Interviewer: Which surface of the target does this nanobody cover? The target is a bacterial methylmalonyl-CoA epimerase: MLGQLNHVAIAVPNVREAGEMYRTKFGAKVSDAVPQPDHGVTTVFVDLGNTKLELLEPLGENSPIAGFLAKNPRGGIHHVCIEVDDIDAACEQVTSEGITITGTGKPRVGAHGKPVVFLHPKDLYGTLVELEQA

The starting nanobody is: DVQLVESGGGLVQAGGSLRLSCAASGFTFSDSQMYWGRQAPGKGREWVSDIAHKGDITYYASSVKGRFTISRDNAKNTLYLQMNNLKPEDTALYYCVKATSLFEYDNKDVWGQGTQVTVSS

The two are predicted to dock like this:
């Protein structure tokens, strides 16, 4: 069921600084910062050609990534996003294997206009995994 | 306090149309992802359609795609569901829902009281 790596998300204290570091020190293609208030983050993408890094900064007082950064104040990998051919079939399969889907347990539209789910890290060796409809 | 008040339900013949509305208050509506859910008699709650905070991205359950249209008016703090070509299996209590953030591990969805839609054959 698993397809291509869509992105690796990295929580950082400041997405504009981190983006500028990638642009200037690695010569990377870096997007503008985009606020995502419905999800409590501001994002910057670093395009690698074959995949992308998604830099995440907390947005708002109750950002859901604030706890991650409290434990990892310099930043760190927050989640990985892997594409699937059929998000509904993927949800049925992962649930049948005992993997917990976070939030409502159902696919929702993600920031890229595709249905997504997140798999709880308790079932994936501490790794938060996003599945995104290809 | 988050408040979601649905309206526009009723009795309609199969093949007919209804437009549901949801008046939202107690939160910043224009910053929130919203969705419609429904619960048919004797069944669990079913997700129907999802809309991003700007209204530019939508997603539909396969059972309603092509027949239902979700929209929002952020100036009026109102969520809509246009339901066309209604079928008896669409009979349900329809709920407006303030969606939890994608990165939140716990379900923090807030559900309204619902509006009844009944489709007769």
């Amino acid at each position: 069921m698993l397809g291509q790596l869509n992105h690796v998300a990295i929580a950082v204290p400041n997405v504009r600084e981190a983006g500028e570091m990638y642009r200037t020190k690695f010569g990377a293609k870096v997007s503008d910062a985009v606020p995502q208030p419905d999800h409590g983050v501001t994002t910057v993408f670093v395009d690698l050609g074959n995949t992308k890094l998604e830099l995440l900064e907390p947005l708002g007082e109750n950002s859901p990534i604030a706890g991650f950064l409290a434990k990892n104040p310099r930043g760190g990998i927050h989640h990985v996003c892997i594409e699937v051919d059929d998000i509904d079939a993927a949800c049925e399969q992962v649930t049948s294997e005992g993997i917990t889907i976070t939030g409502t347990g159902k696919p929702r539209v993600g920031a890229h206009g595709k249905p997504v789910v997140f798999l709880h890290p308790k079932d994936l060796y501490g790794t938060l995994v996003e599945l995104e409809q290809a | 306090d988050v408040q979601l008040v649905e309206s526009g339900g009723g009795l309609v013949q199969a093949g007919g149309s209804l437009r549901l509305s949801c008046a939202a208050s107690g939160f910043t509506f224009s910053d929130s992802q919203m969705y419609w859910g429904r619960q048919a008699p004797g069944k669990g709650r079913e997700w129907v359609s999802d809309i991003a905070h700007k209204g530019d991205i939508t997603y539909y359950a396969s059972s309603v795609k092509g027949r239902f249209t979700i929209s929002r008016d952020n100036a009026k703090n109102t969520l809509y569901l246009q339901m066309n070509n209604l079928k008896p299996e669409d009979t349900a209590l329809y709920y407006c829902v303030k969606a939890t953030s994608l990165f939140e591990y716990d379900n923090k969805d807030v559900w309204g009281q619902g509006t009844q839609v009944t489709v007769s054959s």

Designer: It covers a patch of loops and strands. CDR1 and CDR2 meet the target around Asp38 and Val109, while CDR3 reaches from target His39 across Phe118 to Thr102. Numbering is sequential along each chain, with no antibody scheme. All structures and outcomes here are computed predictions, not measurements.

Interviewer: Do the binder substitutions p.Ile57Arg and p.Ser101Ile together favour or disfavour binding?

Designer: They disfavour predicted binding. Originally, Ile57 rests against target Val109 and Gly113, and Ser101 hydrogen-bonds to the backbone of target His39. Isoleucine cannot make that bond, but this candidate has no reliable pose, so the cause is uncertain.

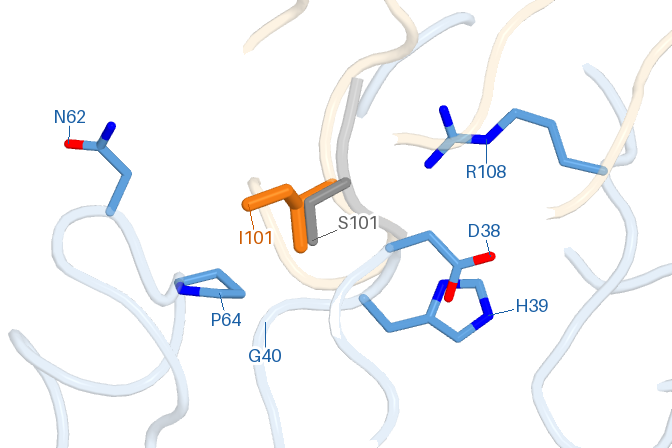
Binder p.Ser101Ile, old side chain gray and new orange, is shown with target residues including His39 and Pro64 in blue. In every panel, a dashed line is a polar contact in that particular model; the text follows the consensus of the predictions, so the two can differ.

Interviewer: Is binding preserved, improved or reduced following p.Ser101Thr?

Designer: Reduced, in the prediction. Threonine keeps a hydroxyl, yet the binder can no longer be placed confidently. Its extra methyl may crowd the approach to target His39.

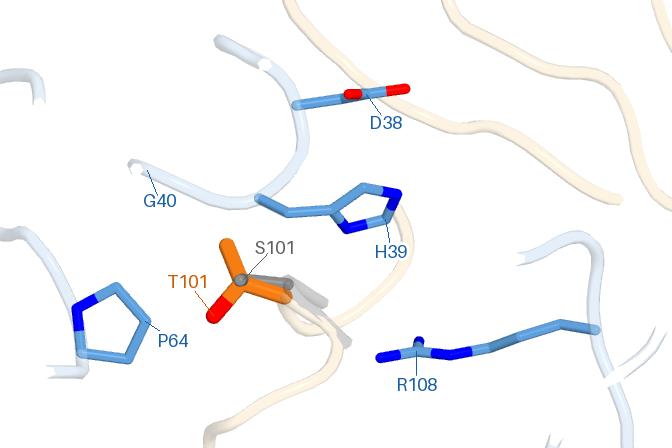
Binder p.Ser101Thr is shown with target Asp38, His39 and Pro64.

Interviewer: With p.Gln33Asn and p.Leu102Phe, should we expect improvement?

Designer: No, expect a decline. Gln33 hydrogen-bonds to target Arg108 and the Val109 backbone, while Leu102 nestles among target His39, Arg108 and Val116. Asparagine may be too short or phenylalanine too bulky, though their contacts are unresolved.

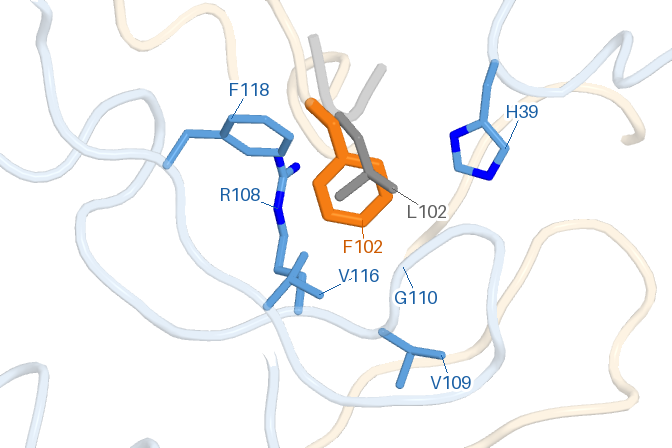
Binder p.Leu102Phe is shown with target His39, Arg108 and Val116.

Interviewer: Would p.Ile57Ala with p.Tyr59Trp make the binder better?

Designer: Probably not; it looks worse. The pair alters the side chains touching target Val109, Gly113 and Pro115. Without a dependable structure, neither substitution can be singled out.

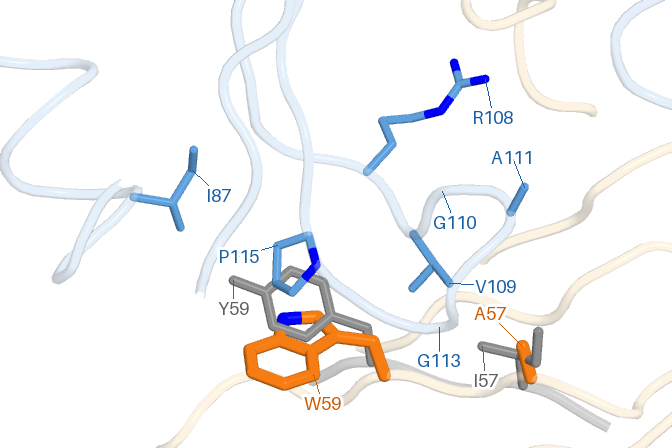
Binder p.Ile57Ala and p.Tyr59Trp are shown with target Val109, Gly113 and Pro115.

Interviewer: Do p.Tyr105Ile and p.Asn107Asp favour binding?

Designer: They are predicted to disfavour it. Tyr105 lies against target Thr102, His120, Pro121 and Leu128, and Asn107 against target Gly103 and Thr104. The candidate removes a ring and adds a charge, but its pose is too uncertain to show which matters.

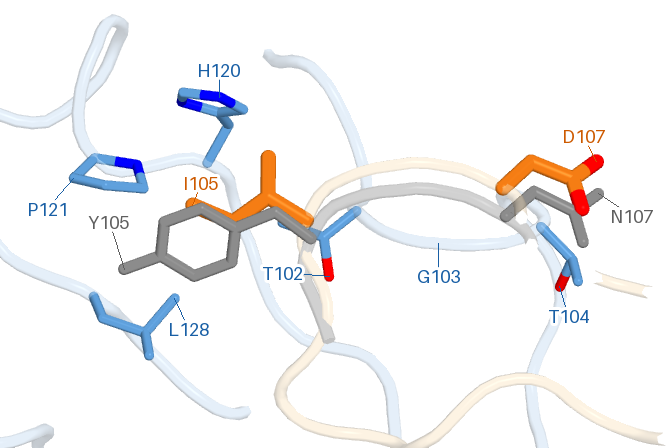
Binder p.Tyr105Ile and p.Asn107Asp are shown with target Thr102, Thr104 and His120.

Interviewer: How does binding fare after p.Phe103Tyr and p.Tyr105Leu?

Designer: Predicted binding improves, and this becomes the current lead. Tyr103 keeps the old ring's neighbours, including target His39, Val41 and Phe118, while adding a hydroxyl. Leu105 touches less of the target than tyrosine but retains the backbone hydrogen bond with target Gly103. These contacts do not explain the gain.

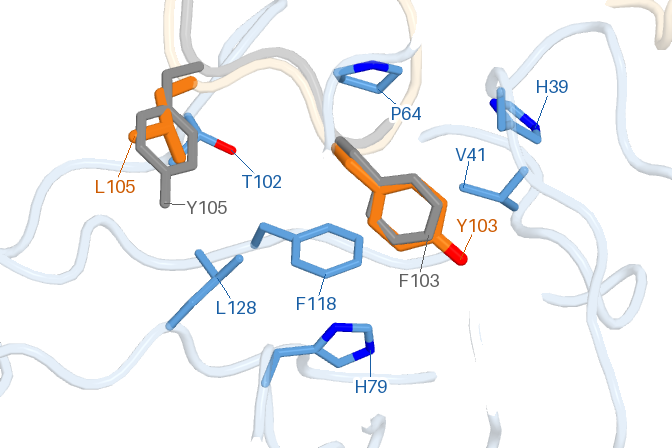
Binder p.Phe103Tyr and p.Tyr105Leu are shown with target His39, Thr102 and Phe118.

Interviewer: If we add p.His53Ser, should the binder improve?

Designer: No, expect no meaningful change. Serine loses histidine's contact with target Pro37 but still hydrogen-bonds to target Asp38, which may suffice. Binder Leu102 also loses its backbone bond to target His39. The current lead keeps histidine.

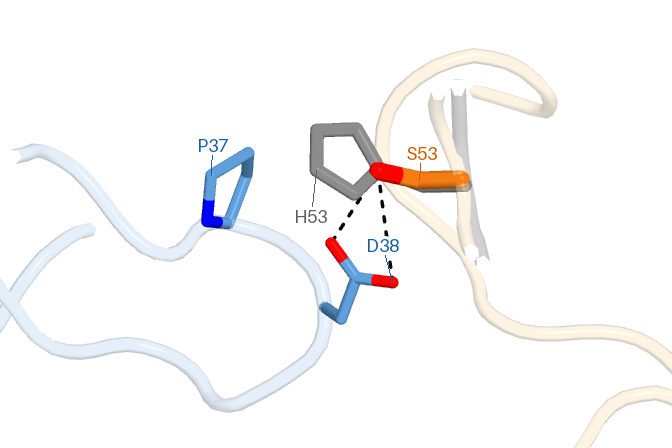
Binder p.His53Ser is shown with target Pro37 and Asp38.

Interviewer: Would p.Leu105Gly with p.Asp109Ser make it better?

Designer: Probably not; it looks far worse, with no trustworthy pose. Leu105 touches target Thr102 and His120, and binder Asp109 hydrogen-bonds to target Thr104. Glycine removes that nonpolar surface and may loosen CDR3, while serine may not reach aspartate's partner.

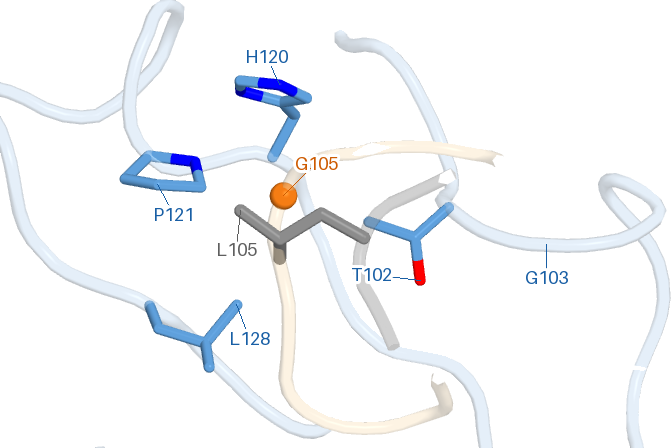
Binder p.Leu105Gly is shown with target Thr102, Gly103 and His120.

Interviewer: Do p.Ala52Asn and p.Leu102Val favour or disfavour binding?

Designer: They favour modelled binding, and both join the current lead. Position 52 only grazes target Asp38 either way. Val102 keeps leucine's contacts and adds target Arg108. Alongside some losses, binder Tyr103 gains contact with target Leu56 and a hydrogen bond to target Glu54. The smaller valine may let its neighbour settle differently, but neither substitution is tested alone.

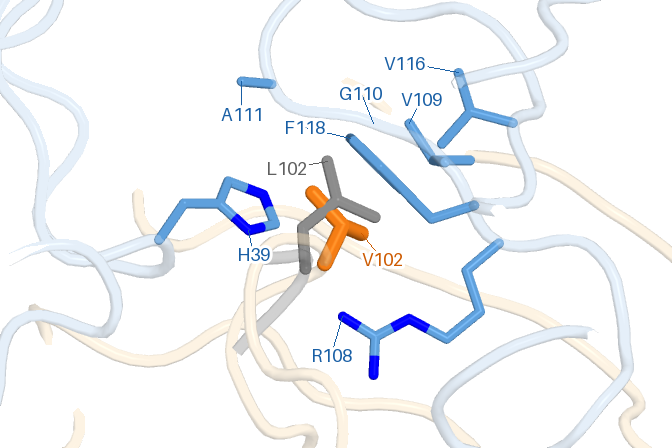
Binder p.Leu102Val is shown with target His39, Arg108, Val116 and Phe118.

Interviewer: Is binding preserved following p.Gln33Tyr and p.Tyr59Phe?

Designer: It is predicted to be reduced. Tyr33 keeps the bond to the target Val109 backbone but loses glutamine's bond to target Arg108. Phe59 retains tyrosine's contacts. Binder Tyr103 also loses its bond to target Glu54, so missing polar links may be responsible.

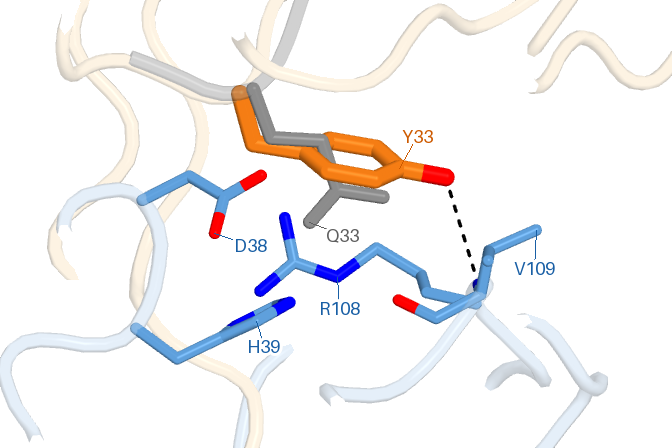
Binder p.Gln33Tyr is shown with target Asp38, Arg108 and Val109.

Interviewer: Should we expect improvement from p.Asp50Phe?

Designer: No, expect a decline. Both side chains touch target Val109, but binder Gln33 and Tyr103 lose their bonds to target Arg108 and Glu54, respectively. New bonds from binder Thr100 and Ser101 to that arginine apparently do not compensate.

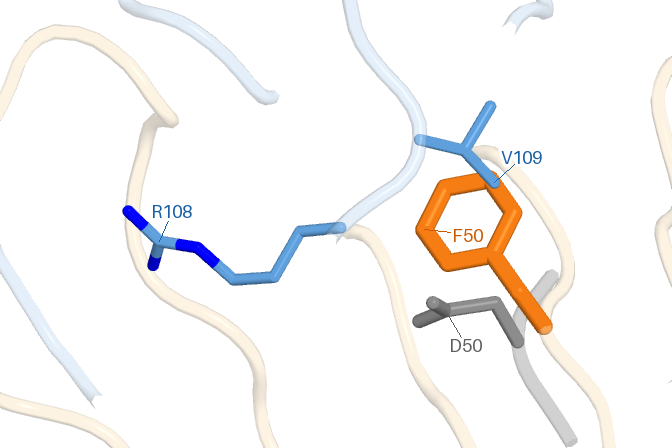
Binder p.Asp50Phe is shown with target Arg108 and Val109.

Interviewer: Would p.Ile57Ala alone make the binder better?

Designer: Probably, yes; it looks far better and becomes the current lead. Alanine still touches target Gly113, while binder Tyr35, Trp47 and Asp50 gain contacts with target Thr104, Lys106 and Arg108, respectively. Less bulk may let this face sit closer. The earlier decline alongside p.Tyr59Trp could reflect the tryptophan or the different background.

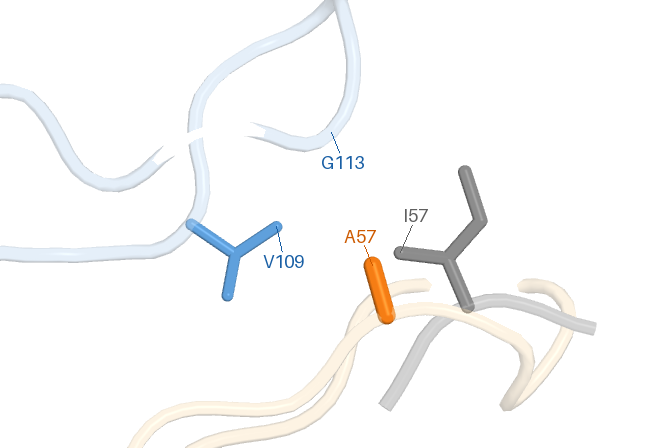
Binder p.Ile57Ala is shown with target Val109 and Gly113.

Interviewer: Do p.Asp31Tyr and p.Tyr59Gln favour binding?

Designer: They strongly disfavour predicted binding. Position 31 keeps its contacts. In the current lead, Tyr59 meets target Ile87, Pro107 and Pro115 and hydrogen-bonds to target Asp88, whereas glutamine reaches only target Val109 and Pro115. That points to the lost tyrosine, without isolating it.

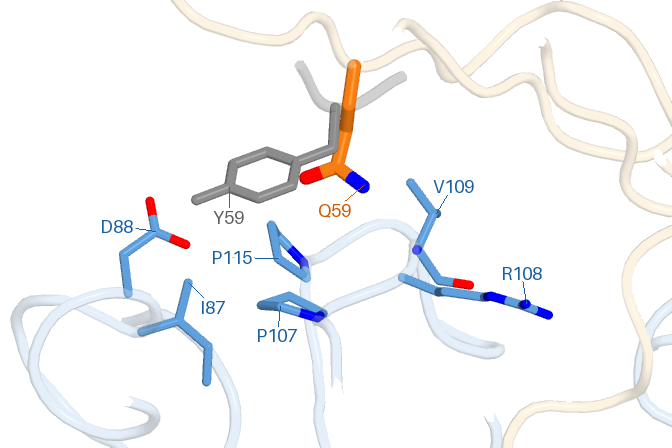
Binder p.Tyr59Gln is shown with target Ile87, Asp88 and Pro115.

Interviewer: Is binding preserved, improved or reduced with p.Thr100Ser and p.Asn107Trp?

Designer: Greatly reduced, as computed. Ser100 keeps the backbone bond to target Arg108, and Trp107 adds contact with target Thr104. However, binder Val102 loses target Gly110 and Val116, and binder Leu105 loses target Thr102, suggesting that CDR3 is displaced.

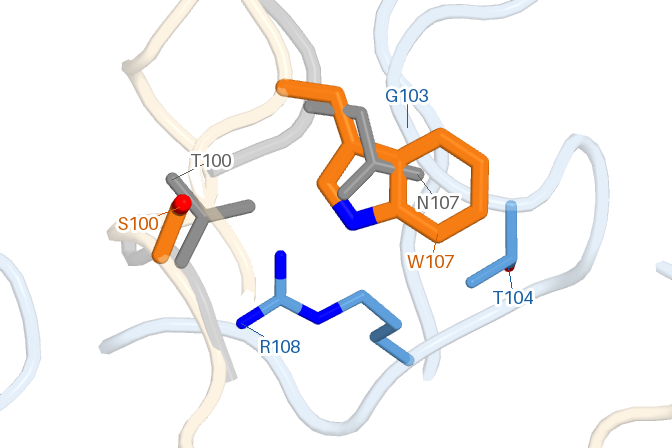
Binder p.Thr100Ser and p.Asn107Trp are shown with target Gly103, Thr104 and Arg108.

Interviewer: If we introduce p.Ala99Ser and p.Ser101Asp, should we expect improvement?

Designer: No, expect a large decline. Position 99 stays at the margin of the interface. Asp101 gives up serine's contacts with target His39 and Pro64, and binder Val102 loses its bond to that histidine. A charged carboxylate cannot donate a hydrogen bond as serine can, which may matter here.

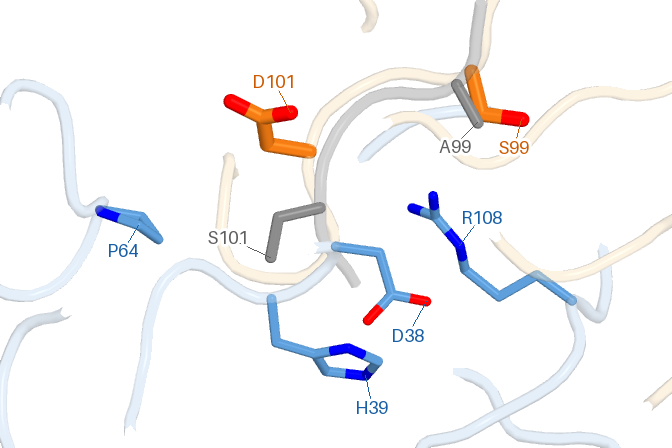
Binder p.Ala99Ser and p.Ser101Asp are shown with target His39, Pro64 and Arg108.

Interviewer: Would p.Ser101Phe with p.Leu105Glu make a better binder?

Designer: Probably not; it looks far worse. Phe101 touches target His39 and Phe118 but lacks serine's hydrogen bond. Glu105 loses leucine's contact with target Leu128 and the backbone bond with target Gly103. A charge probably suits that partly nonpolar patch poorly, though either substitution could be responsible.

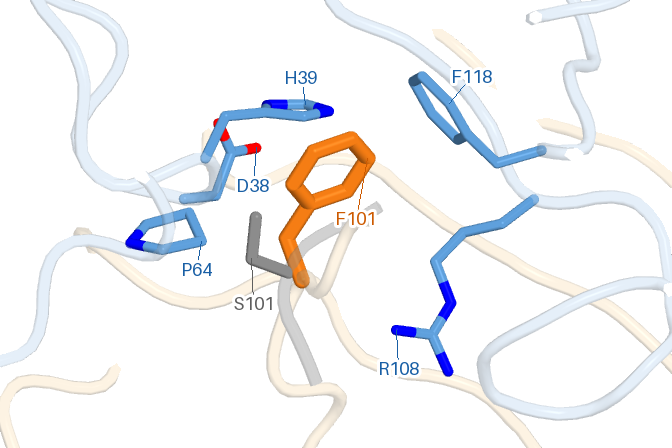
Binder p.Ser101Phe is shown with target His39, Pro64 and Phe118.

Interviewer: Do p.Ser32Lys and p.Tyr59Asp favour or disfavour binding?

Designer: They are predicted to disfavour it strongly. Ser32 only brushes target Asp38, whereas Tyr59 bonds to target Asp88, which might repel an aspartate. That remains conjecture, since the candidate's placement is unreliable.

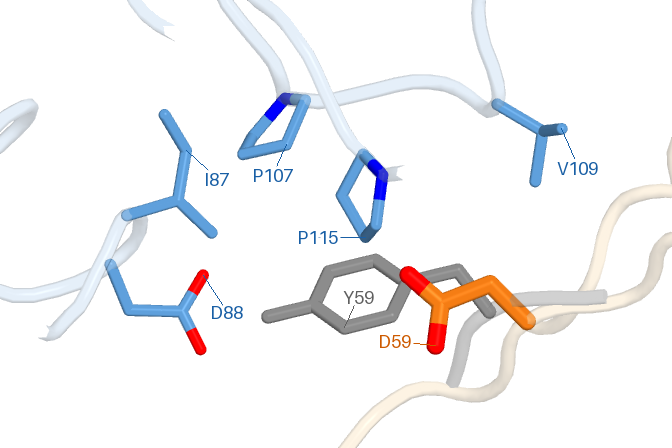
Binder p.Tyr59Asp is shown with target Ile87, Asp88 and Pro115.

Interviewer: Is binding preserved following p.Asp50Lys?

Designer: Predicted binding is greatly reduced. In the current lead, Asp50 forms a salt bridge with target Arg108. Lysine keeps a bond to the target Val109 backbone but loses the bridge, and binder Gln33 loses its bonds to both residues. Repulsion between the positive charges is a plausible cause.

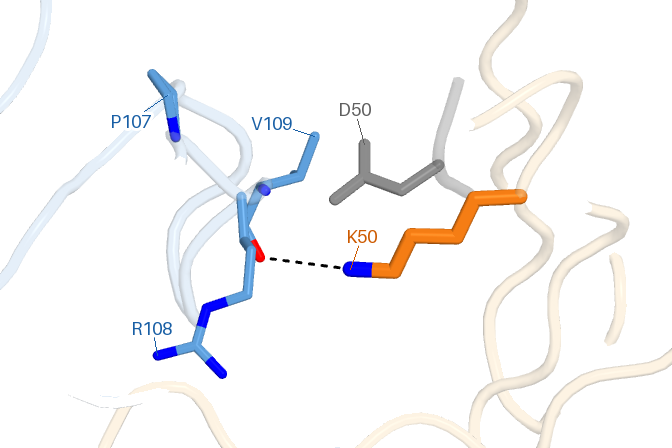
Binder p.Asp50Lys is shown with target Pro107, Arg108 and Val109.

Interviewer: Which candidate is best overall?

Designer: The one carrying p.Ala52Asn, p.Ile57Ala, p.Leu102Val, p.Phe103Tyr and p.Tyr105Leu. It ranks far above the start and has a confidently predicted interface. Its sequence is: DVQLVESGGGLVQAGGSLRLSCAASGFTFSDSQMYWGRQAPGKGREWVSDINHKGDATYYASSVKGRFTISRDNAKNTLYLQMNNLKPEDTALYYCVKATSVYELDNKDVWGQGTQVTVSS

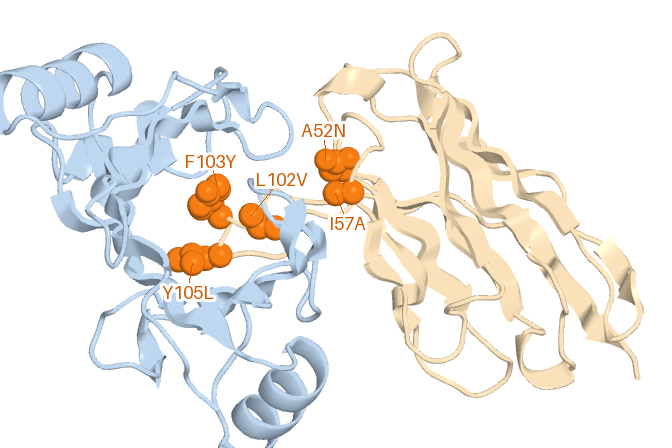
The whole complex is shown with the target pale blue, the binder pale orange and side chains differing from the start as orange spheres.

Interviewer: What does this target want from a binder?

Designer: The predictions favour a closely fitted CDR3. Small, polar Ser101 bonds to the target His39 backbone, and compact Val102 sits against target Val116 and Phe118. Tyr103 offers a ring to target Val41 and Pro64 and a hydroxyl to target Glu54, while nonpolar Leu105 covers target Thr102 and Leu128.

Elsewhere on the binder, they favour polar Gln33 and acidic Asp50 around target Arg108, a small residue at 57, and tyrosine at 59 reaching target Asp88. Position 53 accepts histidine or serine, both of which bond to target Asp38.

Single substitutions argue against threonine at binder position 101 and lysine or phenylalanine at 50. Paired ones argue, less specifically, against bulk or charge at 101, glycine or glutamate at 105, and replacing Gln33, Tyr59 or Asn107.